# Tuning a minibinder against a B12-binding domain protein

The target is a B12-binding domain-containing protein from Methanosarcinales, and the binder is a 71-residue miniprotein.

Target sequence: MPPDIVLFNPMPVKHSVAVVNKMTTSLQVPLVNIPLSLLALARMVMGDFTVTIINAPVDANYTDMILKACRDALCFGVSSMTCYQIRDGLNVSAAVNEQYPDLPVIWGGYHPTTQPEQTLANPNIDIVVRGQGEITFREVVERLHSGETLDGVRGVSYKSDKAETSEQPKGLSYSIPS

Starting binder: SLAPGETERALFILPIGMSEEEKEAKKAEIRALLERYPDNKKAQVELKFLIDFVNNPPPNVRLIFPLQITN

In silico complex, binder last:
Amino acid sequence: MPPDIVLFNPMPVKHSVAVVNKMTTSLQVPLVNIPLSLLALARMVMGDFTVTIINAPVDANYTDMILKACRDALCFGVSSMTCYQIRDGLNVSAAVNEQYPDLPVIWGGYHPTTQPEQTLANPNIDIVVRGQGEITFREVVERLHSGETLDGVRGVSYKSDKAETSEQPKGLSYSIPS
Amino acid sequence: SLAPGETERALFILPIGMSEEEKEAKKAEIRALLERYPDNKKAQVELKFLIDFVNNPPPNVRLIFPLQITN
Repeated sequence: MPPDIVLFNPMPVKHSVAVVNKMTTSLQVPLVNIPLSLLALARMVMGDFTVTIINAPVDANYTDMILKACRDALCFGVSSMTCYQIRDGLNVSAAVNEQYPDLPVIWGGYHPTTQPEQTLANPNIDIVVRGQGEITFREVVERLHSGETLDGVRGVSYKSDKAETSEQPKGLSYSIPS
Repeated sequence: SLAPGETERALFILPIGMSEEEKEAKKAEIRALLERYPDNKKAQVELKFLIDFVNNPPPNVRLIFPLQITN
């Protein structure tokens, strides 16, 4: 059975507490919102893994869909391409980490690339993939699958498994490669 | 039919391992949407791309995403 990877594109929030501007009050969900950046990530790993991509629907309980998909997943990935998605991505990441405390939570996209330290400061985020991300994401997935550390993987920032808590079930090392 | 500014929403699911019959059924759903909204240029581009995706889906990828049509 190939392991499953769950990738999530969060809902942009009209009234994000973290960001306030005129665009947040008038955001429209696109007619057909195919998450092409997540599909590009999926194409890097789909030969060896199954991938479930969930783009947040407006009128559905997508958190429940994600929790169901994550039951036996290798990792959970969040794409934050705009700052308006941060709150929703954090809310879902918290729900995932609460139910599956050992499941690695990976963030990528424009915001985590420009603010990797702030992104990693969140207790529910374990790994940040910086930059374009496709090759880095494949390496991260391969390392998580084999049980190897992320030491030496370029373009990733991640938490040490022992630096910030008395117990770290994810087994990750803190590194900031460039 | 939709009033101006009204939005129709649906959840679209592309499962892993569709048969050719299942692919044709999904494409038929998408073509019906194309015919219903011929003057929506964004829909024409995005739904045609989705038809191509259904014709040759990536193996082992399940997609769950909204379709949202605003008149």

The site centers on an exposed target strand, Thr50 to Ala56, which pairs with the binder's second strand. Beside it lie the target's hydrophobic Val32, Ile34, Leu39 and Met46, met by the binder's second helix and the following loop.

Every structure and binding effect described here is computed, not measured. Each round modifies the reference, meaning the best design so far.

## Round 1: Arg62Gln and Pro66Gln

The predicted outcome of Arg62Gln with Pro66Gln is a gain in binding. Binder Gln62 keeps arginine's hydrogen bonds to target Val51, Thr52 and Ile53. Binder Pro66 rested on target Asn55, Ala56 and Pro57, whereas Gln66 touches Pro57 and Val58 and hydrogen-bonds to the Val58 backbone. That bond, which proline cannot donate, may help, though neither change is tested alone. Both carry forward.

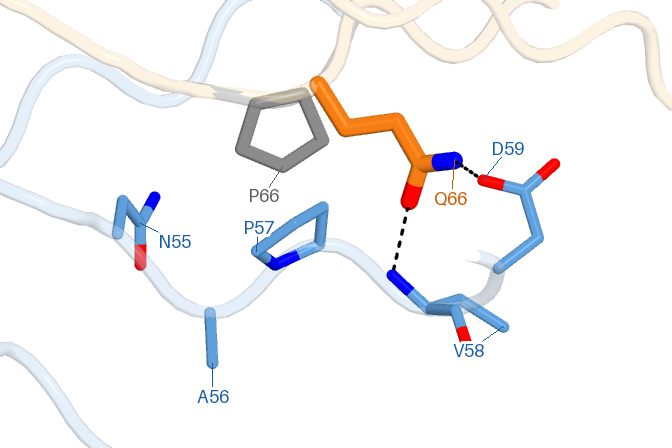
Binder Pro66Gln near target Asn55 to Asp59, with the old side chain gray, the new one orange and target residues blue. Dashes in these pictures mark polar contacts in a single prediction; some don't hold up in repeat predictions, and the text doesn't count them.

## Round 2: Gln68Phe

The Gln68Phe variant is predicted to bind about as tightly as the reference. Near the end of the binder's second strand, both residues make a backbone hydrogen bond with target Leu31. The ring adds contact with target Val20 and Thr24 to no evident benefit, so Gln68 stays.

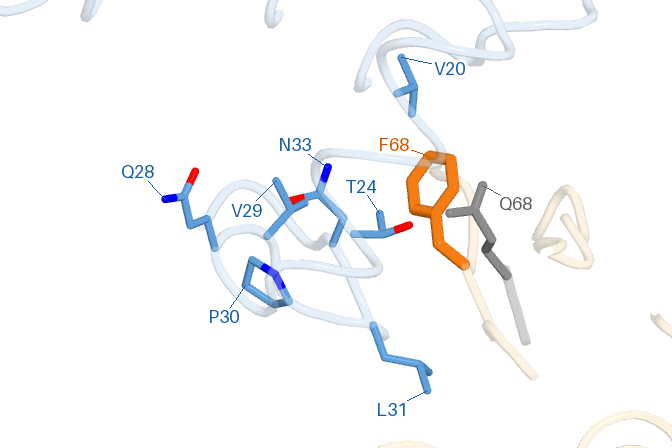
Binder Gln68Phe near target Val20, Thr24 and Leu31.

## Round 3: Phe49Leu and Gln68Leu

Against Phe49Leu with Gln68Leu, the reference holds a large advantage in predicted binding. In the binder's second helix, Phe49 grazed target Ile34, and the smaller leucine finds no lasting contact. Binder Leu68 loses the backbone bond to target Leu31, only brushing it and Thr24. Binder Pro58 and Phe65 also leave target Leu39 and Ile34, respectively. Either change could be responsible, and both are dropped.

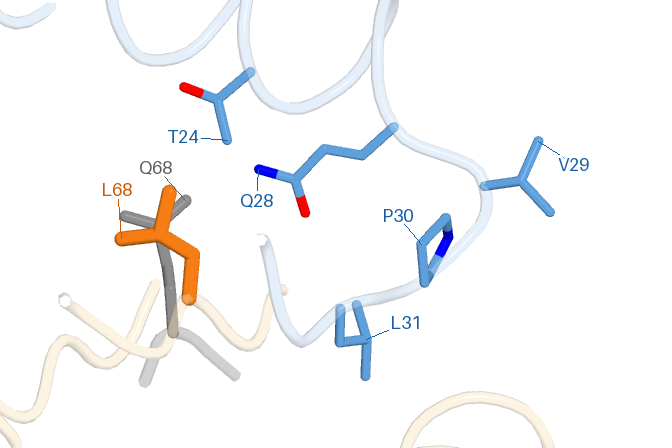
Binder Gln68Leu near target Thr24 and Leu31.

## Round 4: Leu11Ala and Leu47Phe

Leu11Ala with Leu47Phe gives a predicted loss of binding. On the binder's first strand, Leu11 leaned on target Pro57, which alanine is apparently too short to reach. In the second helix, binder position 47 trades target Leu31 for Val32. Lost packing or awkward bulk could explain the result, and neither change is kept.

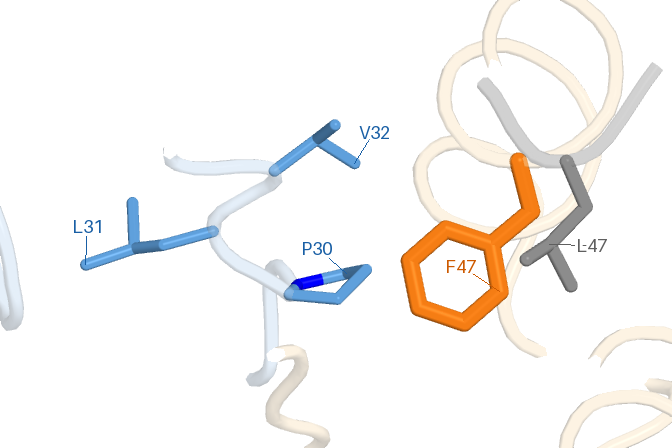
Binder Leu47Phe near target Pro30, Leu31 and Val32.

## Round 5: Leu50Asn and Val61Ala

The complex carrying Leu50Asn and Val61Ala is predicted to be far weaker than the reference. Binder Leu50, in the second helix, covered target Val32, while Val61, on the second strand, nestled among target Ala42, Met46 and Ile53. One hydrophobic side chain turns polar and the other shrinks, but the variant has no reliable placement to show which matters. Both are discarded.

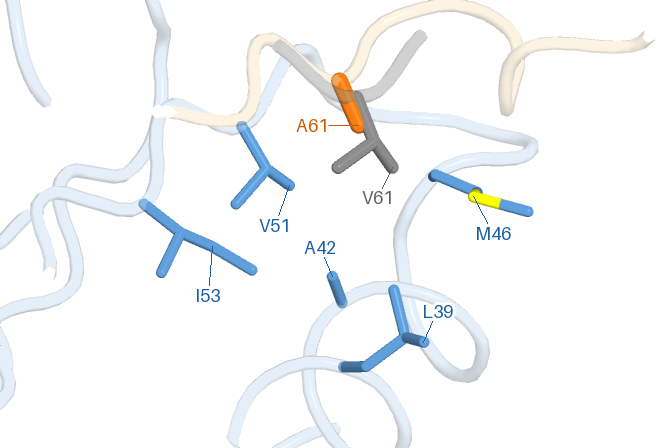
Binder Val61Ala near target Ala42, Met46 and Ile53.

## Round 6: Glu29Lys and Phe65Tyr

Comparing Glu29Lys plus Phe65Tyr with the reference, predicted binding favors the variant. Binder position 29, in the first helix, has no stable target contact either way. On the second strand, binder Phe65 lay against target Ile34, while tyrosine, with its added hydroxyl, lies against Pro35 and Asn55.

The binder shifts: its Lys42 meets target Val32, and its Glu46 and Phe49 meet Ile34. Binder Leu11 leaves target Pro57, Leu50 leaves Val32, and Glu46 loses its hydrogen bond to the Val32 backbone. Tyrosine looks the likelier cause, though this pairing cannot establish it. Both changes carry forward.

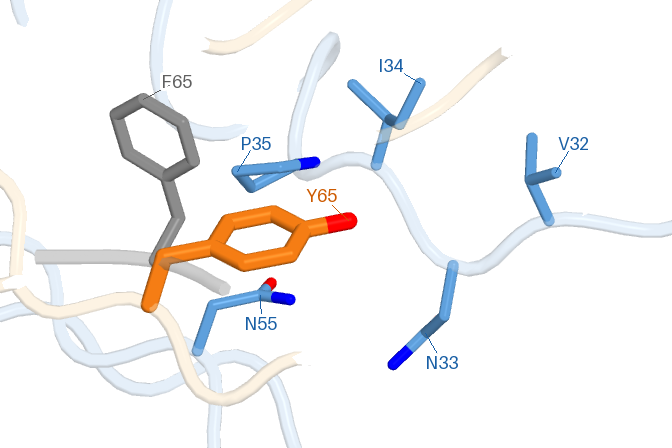
Binder Phe65Tyr near target Ile34, Pro35 and Asn55.

## Round 7: Val61Glu and Tyr65Leu

The computed outcome of Val61Glu with Tyr65Leu is a large loss of binding, with no dependable docked structure. Glutamate would put a charge where binder Val61 meets the nonpolar target Met46 and Ile53. Leucine removes the binder ring that lay on target Pro35 and Asn55. Either could hurt, and the reference stands.

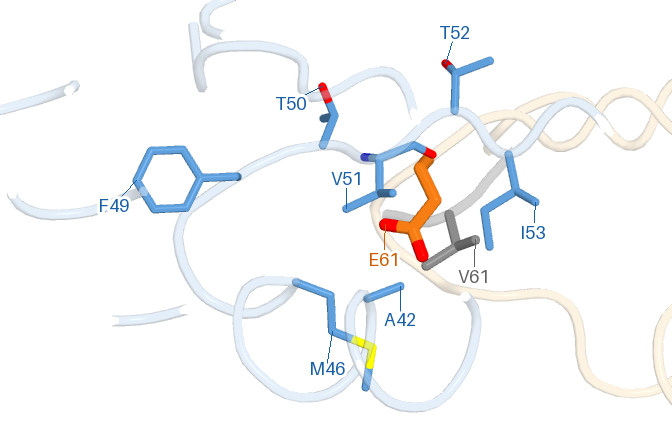
Binder Val61Glu near target Ala42, Met46 and Ile53, with the variant laid onto the earlier design's pose.

## Round 8: Ile64Arg

The Ile64Arg variant is expected to bind far less tightly than the reference. Binder Ile64 sits in the middle of the strand pairing, its backbone bonded to target Ile53 and Asn55 and its side chain against target Ile54 and Met65. The variant cannot be placed with confidence, probably because a long, charged side chain suits this greasy spot poorly. Ile64 stays.

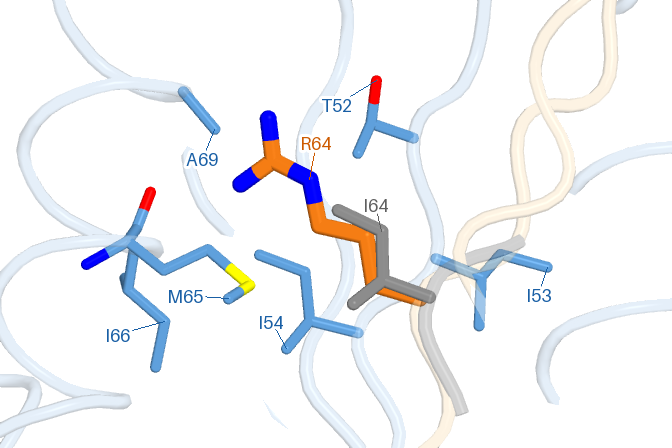
Binder Ile64Arg near target Ile54 and Met65, with the variant laid onto the earlier design's pose.

## Round 9: Ile64Leu and Tyr65Phe

Between Ile64Leu with Tyr65Phe and the reference, predicted binding strongly favors the reference. Binder Leu64 keeps the backbone bonds and target Ile54 but loses target Met65. Binder Phe65 keeps target Asn55 but loses Pro35. The binder shifts, its Lys42 moving from target Val32 to Leu31 and its Glu46 leaving Ile34, while its Gln66 gains a bond to the target Val58 backbone. Isoleucine's branching, which suits strands, and tyrosine's hydroxyl may both matter. Neither change is kept.

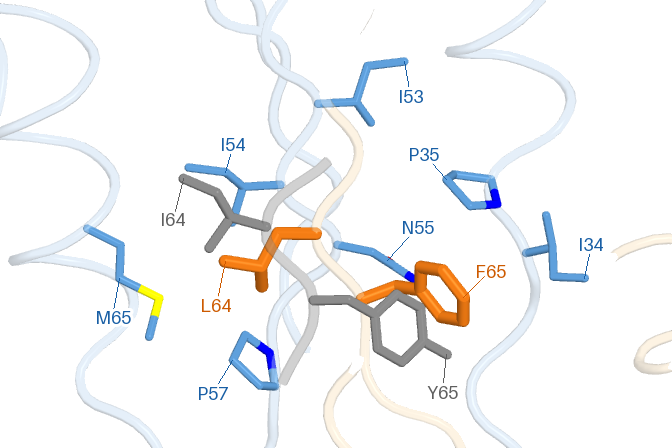
Binder Ile64Leu and Tyr65Phe near target Pro35, Ile54, Asn55 and Met65.

## Round 10: Tyr65Gln

Tyr65Gln makes no real difference to predicted binding. Binder Gln65 gives up target Pro35 but stays against Asn55, hydrogen-bonding to it and to the Asn33 backbone. Binder Glu46 also moves from target Ile34 to bond with that backbone. Polar bonds seem able to compensate for the ring, but Tyr65 remains.

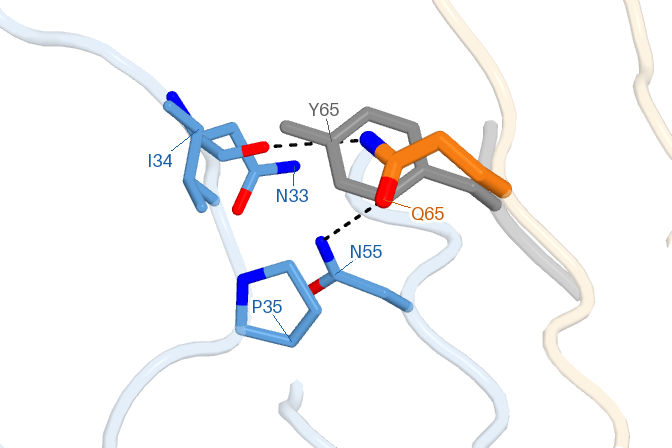
Binder Tyr65Gln near target Asn33, Pro35 and Asn55.

## Round 11: Arg9Asn

The Arg9Asn complex is modelled as about as tight as the reference. On the binder's first strand, Arg9 formed a salt bridge with target Asp59, and asparagine makes no persistent contact. The bridge seems to add little, as is common where water competes for the charges. Arg9 is retained.

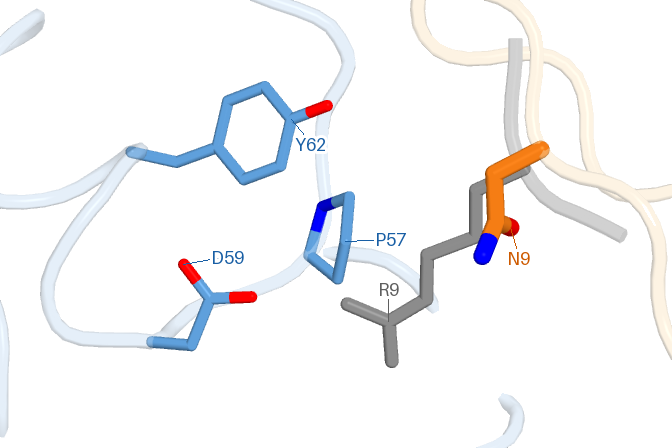
Binder Arg9Asn near target Pro57, Asp59 and Tyr62.

## Round 12: Val61Ala

Val61Ala against the reference is a tie in predicted binding. Binder Ala61 loses target Met46 and Ile53 and only skims Ala42 and Val51. Binder Asn60 exchanges its contacts with target Met46 and Thr50 for bonds to the Ala42 and Phe49 backbones, perhaps compensating, while Glu46 leaves target Ile34. This tolerance points to Leu50Asn, or the combination, as the trouble in round 5, although the reference has since changed. Val61 stays.

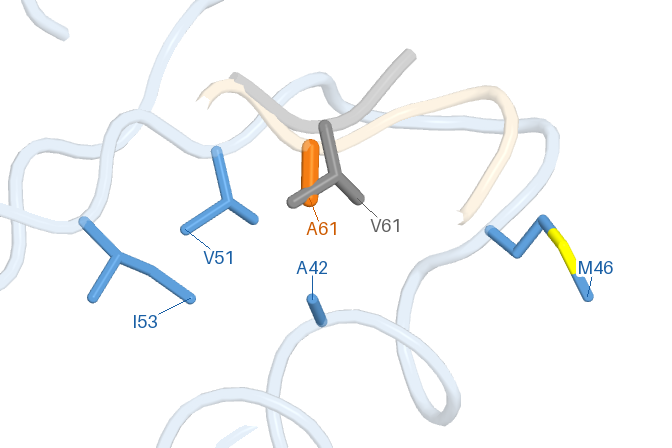
Binder Val61Ala near target Ala42, Met46, Val51 and Ile53.

## Round 13: Tyr65Phe

Tyr65Phe alone brings a predicted loss of binding. The binder's ring returns from target Pro35 and Asn55 to Ile34, and the pose shifts. Binder Lys42, Glu46 and Phe49 lose target Val32, Ile34 and Leu39, respectively, while Leu11 and Gln66 regain Pro57 and Val58.

This isolates the hydroxyl and supports tyrosine's role in round 6. The milder loss than in round 9 also suggests that Ile64Leu added harm there. Tyr65 stays.

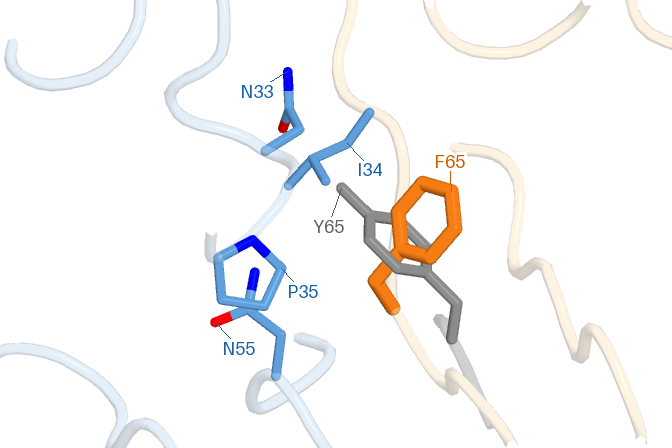
Binder Tyr65Phe near target Ile34, Pro35 and Asn55.

## Round 14: Tyr65Leu

The Tyr65Leu variant is predicted to bind much more weakly than the reference. Binder Leu65 abandons target Pro35 and Asn55 for Val32. As the pose shifts, binder Lys42 loses target Val32 and Ile64 loses target Met65, though Leu11 and Phe49 gain contacts.

Since tyrosine and glutamine both outdo phenylalanine and leucine, this position appears to prefer a polar tip. Leucine alone could also account for round 7, leaving Val61Glu's effect unknown. The change is dropped.

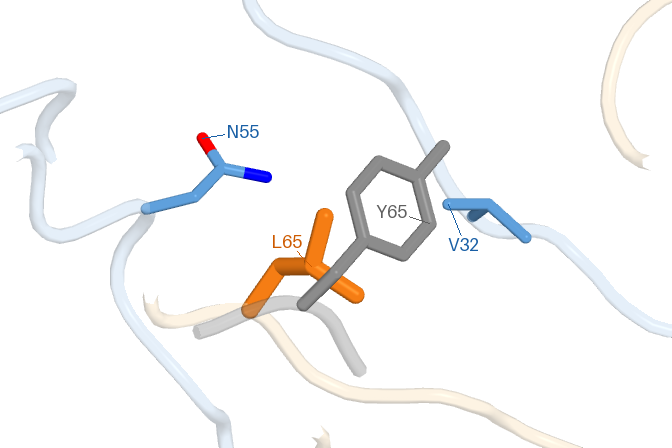
Binder Tyr65Leu near target Val32 and Asn55, with the old binder laid onto the new pose.

## Round 15: Thr7Glu

For Thr7Glu versus the reference, the advantage in predicted binding goes to the variant. On the binder's first strand, Thr7 had no regular target contact, while the longer glutamate rests against target Lys14. Their opposite charges may help, although no salt bridge is modelled. The change is kept.

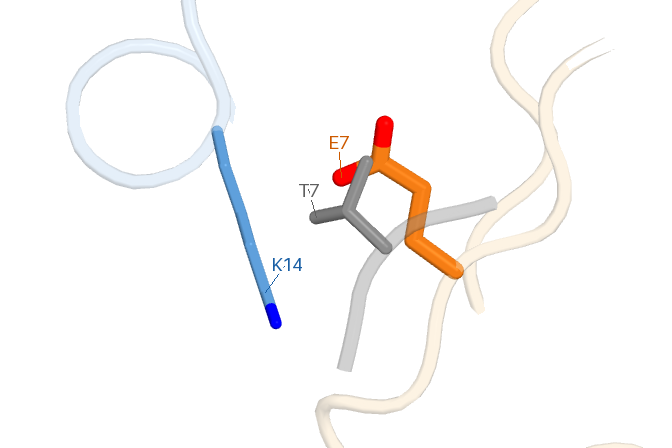
Binder Thr7Glu near target Lys14.

## The final design

The best design carries Thr7Glu, Glu29Lys, Arg62Gln, Phe65Tyr and Pro66Gln. It is predicted to bind far better than the starting binder, with a confidently modelled interface.

Final binder: SLAPGEEERALFILPIGMSEEEKEAKKAKIRALLERYPDNKKAQVELKFLIDFVNNPPPNVQLIYQLQITN

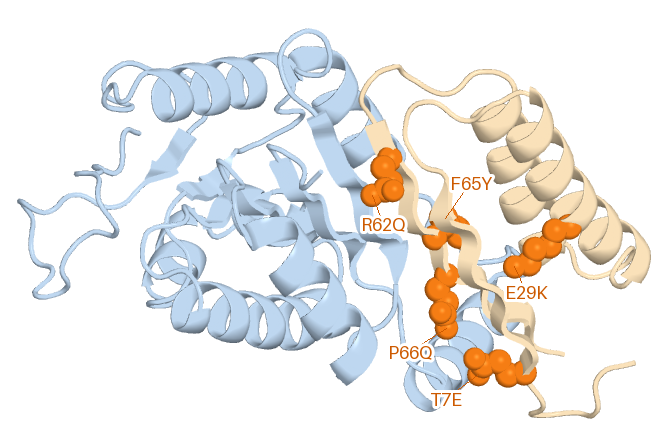
The whole final complex, with the target pale blue, the binder pale orange and side chains that differ from the start as orange spheres.

## What this target wants from a binder

The predictions favor a binder strand, residues 60 to 66, paired with target Val51, Ile53 and Asn55. Along it, they prefer isoleucine at 64, against target Ile54 and Met65, and a polar-tipped tyrosine or glutamine at 65, beside target Asn55. Glutamines at binder 62 and 66 help as a pair, and 61 accepts valine or alanine.

Around that strand, they favor glutamate at binder 7, near target Lys14. Hydrophobic Leu11, Phe49 and Leu50 seem worth keeping in the binder, though each was replaced only alongside another change. Its Arg9 salt bridge appears dispensable, and a ring at 68 adds no clear benefit.

The clearest things to avoid in the binder are arginine at 64 and the purely nonpolar phenylalanine or leucine at 65, with leucine at 64 also suspect.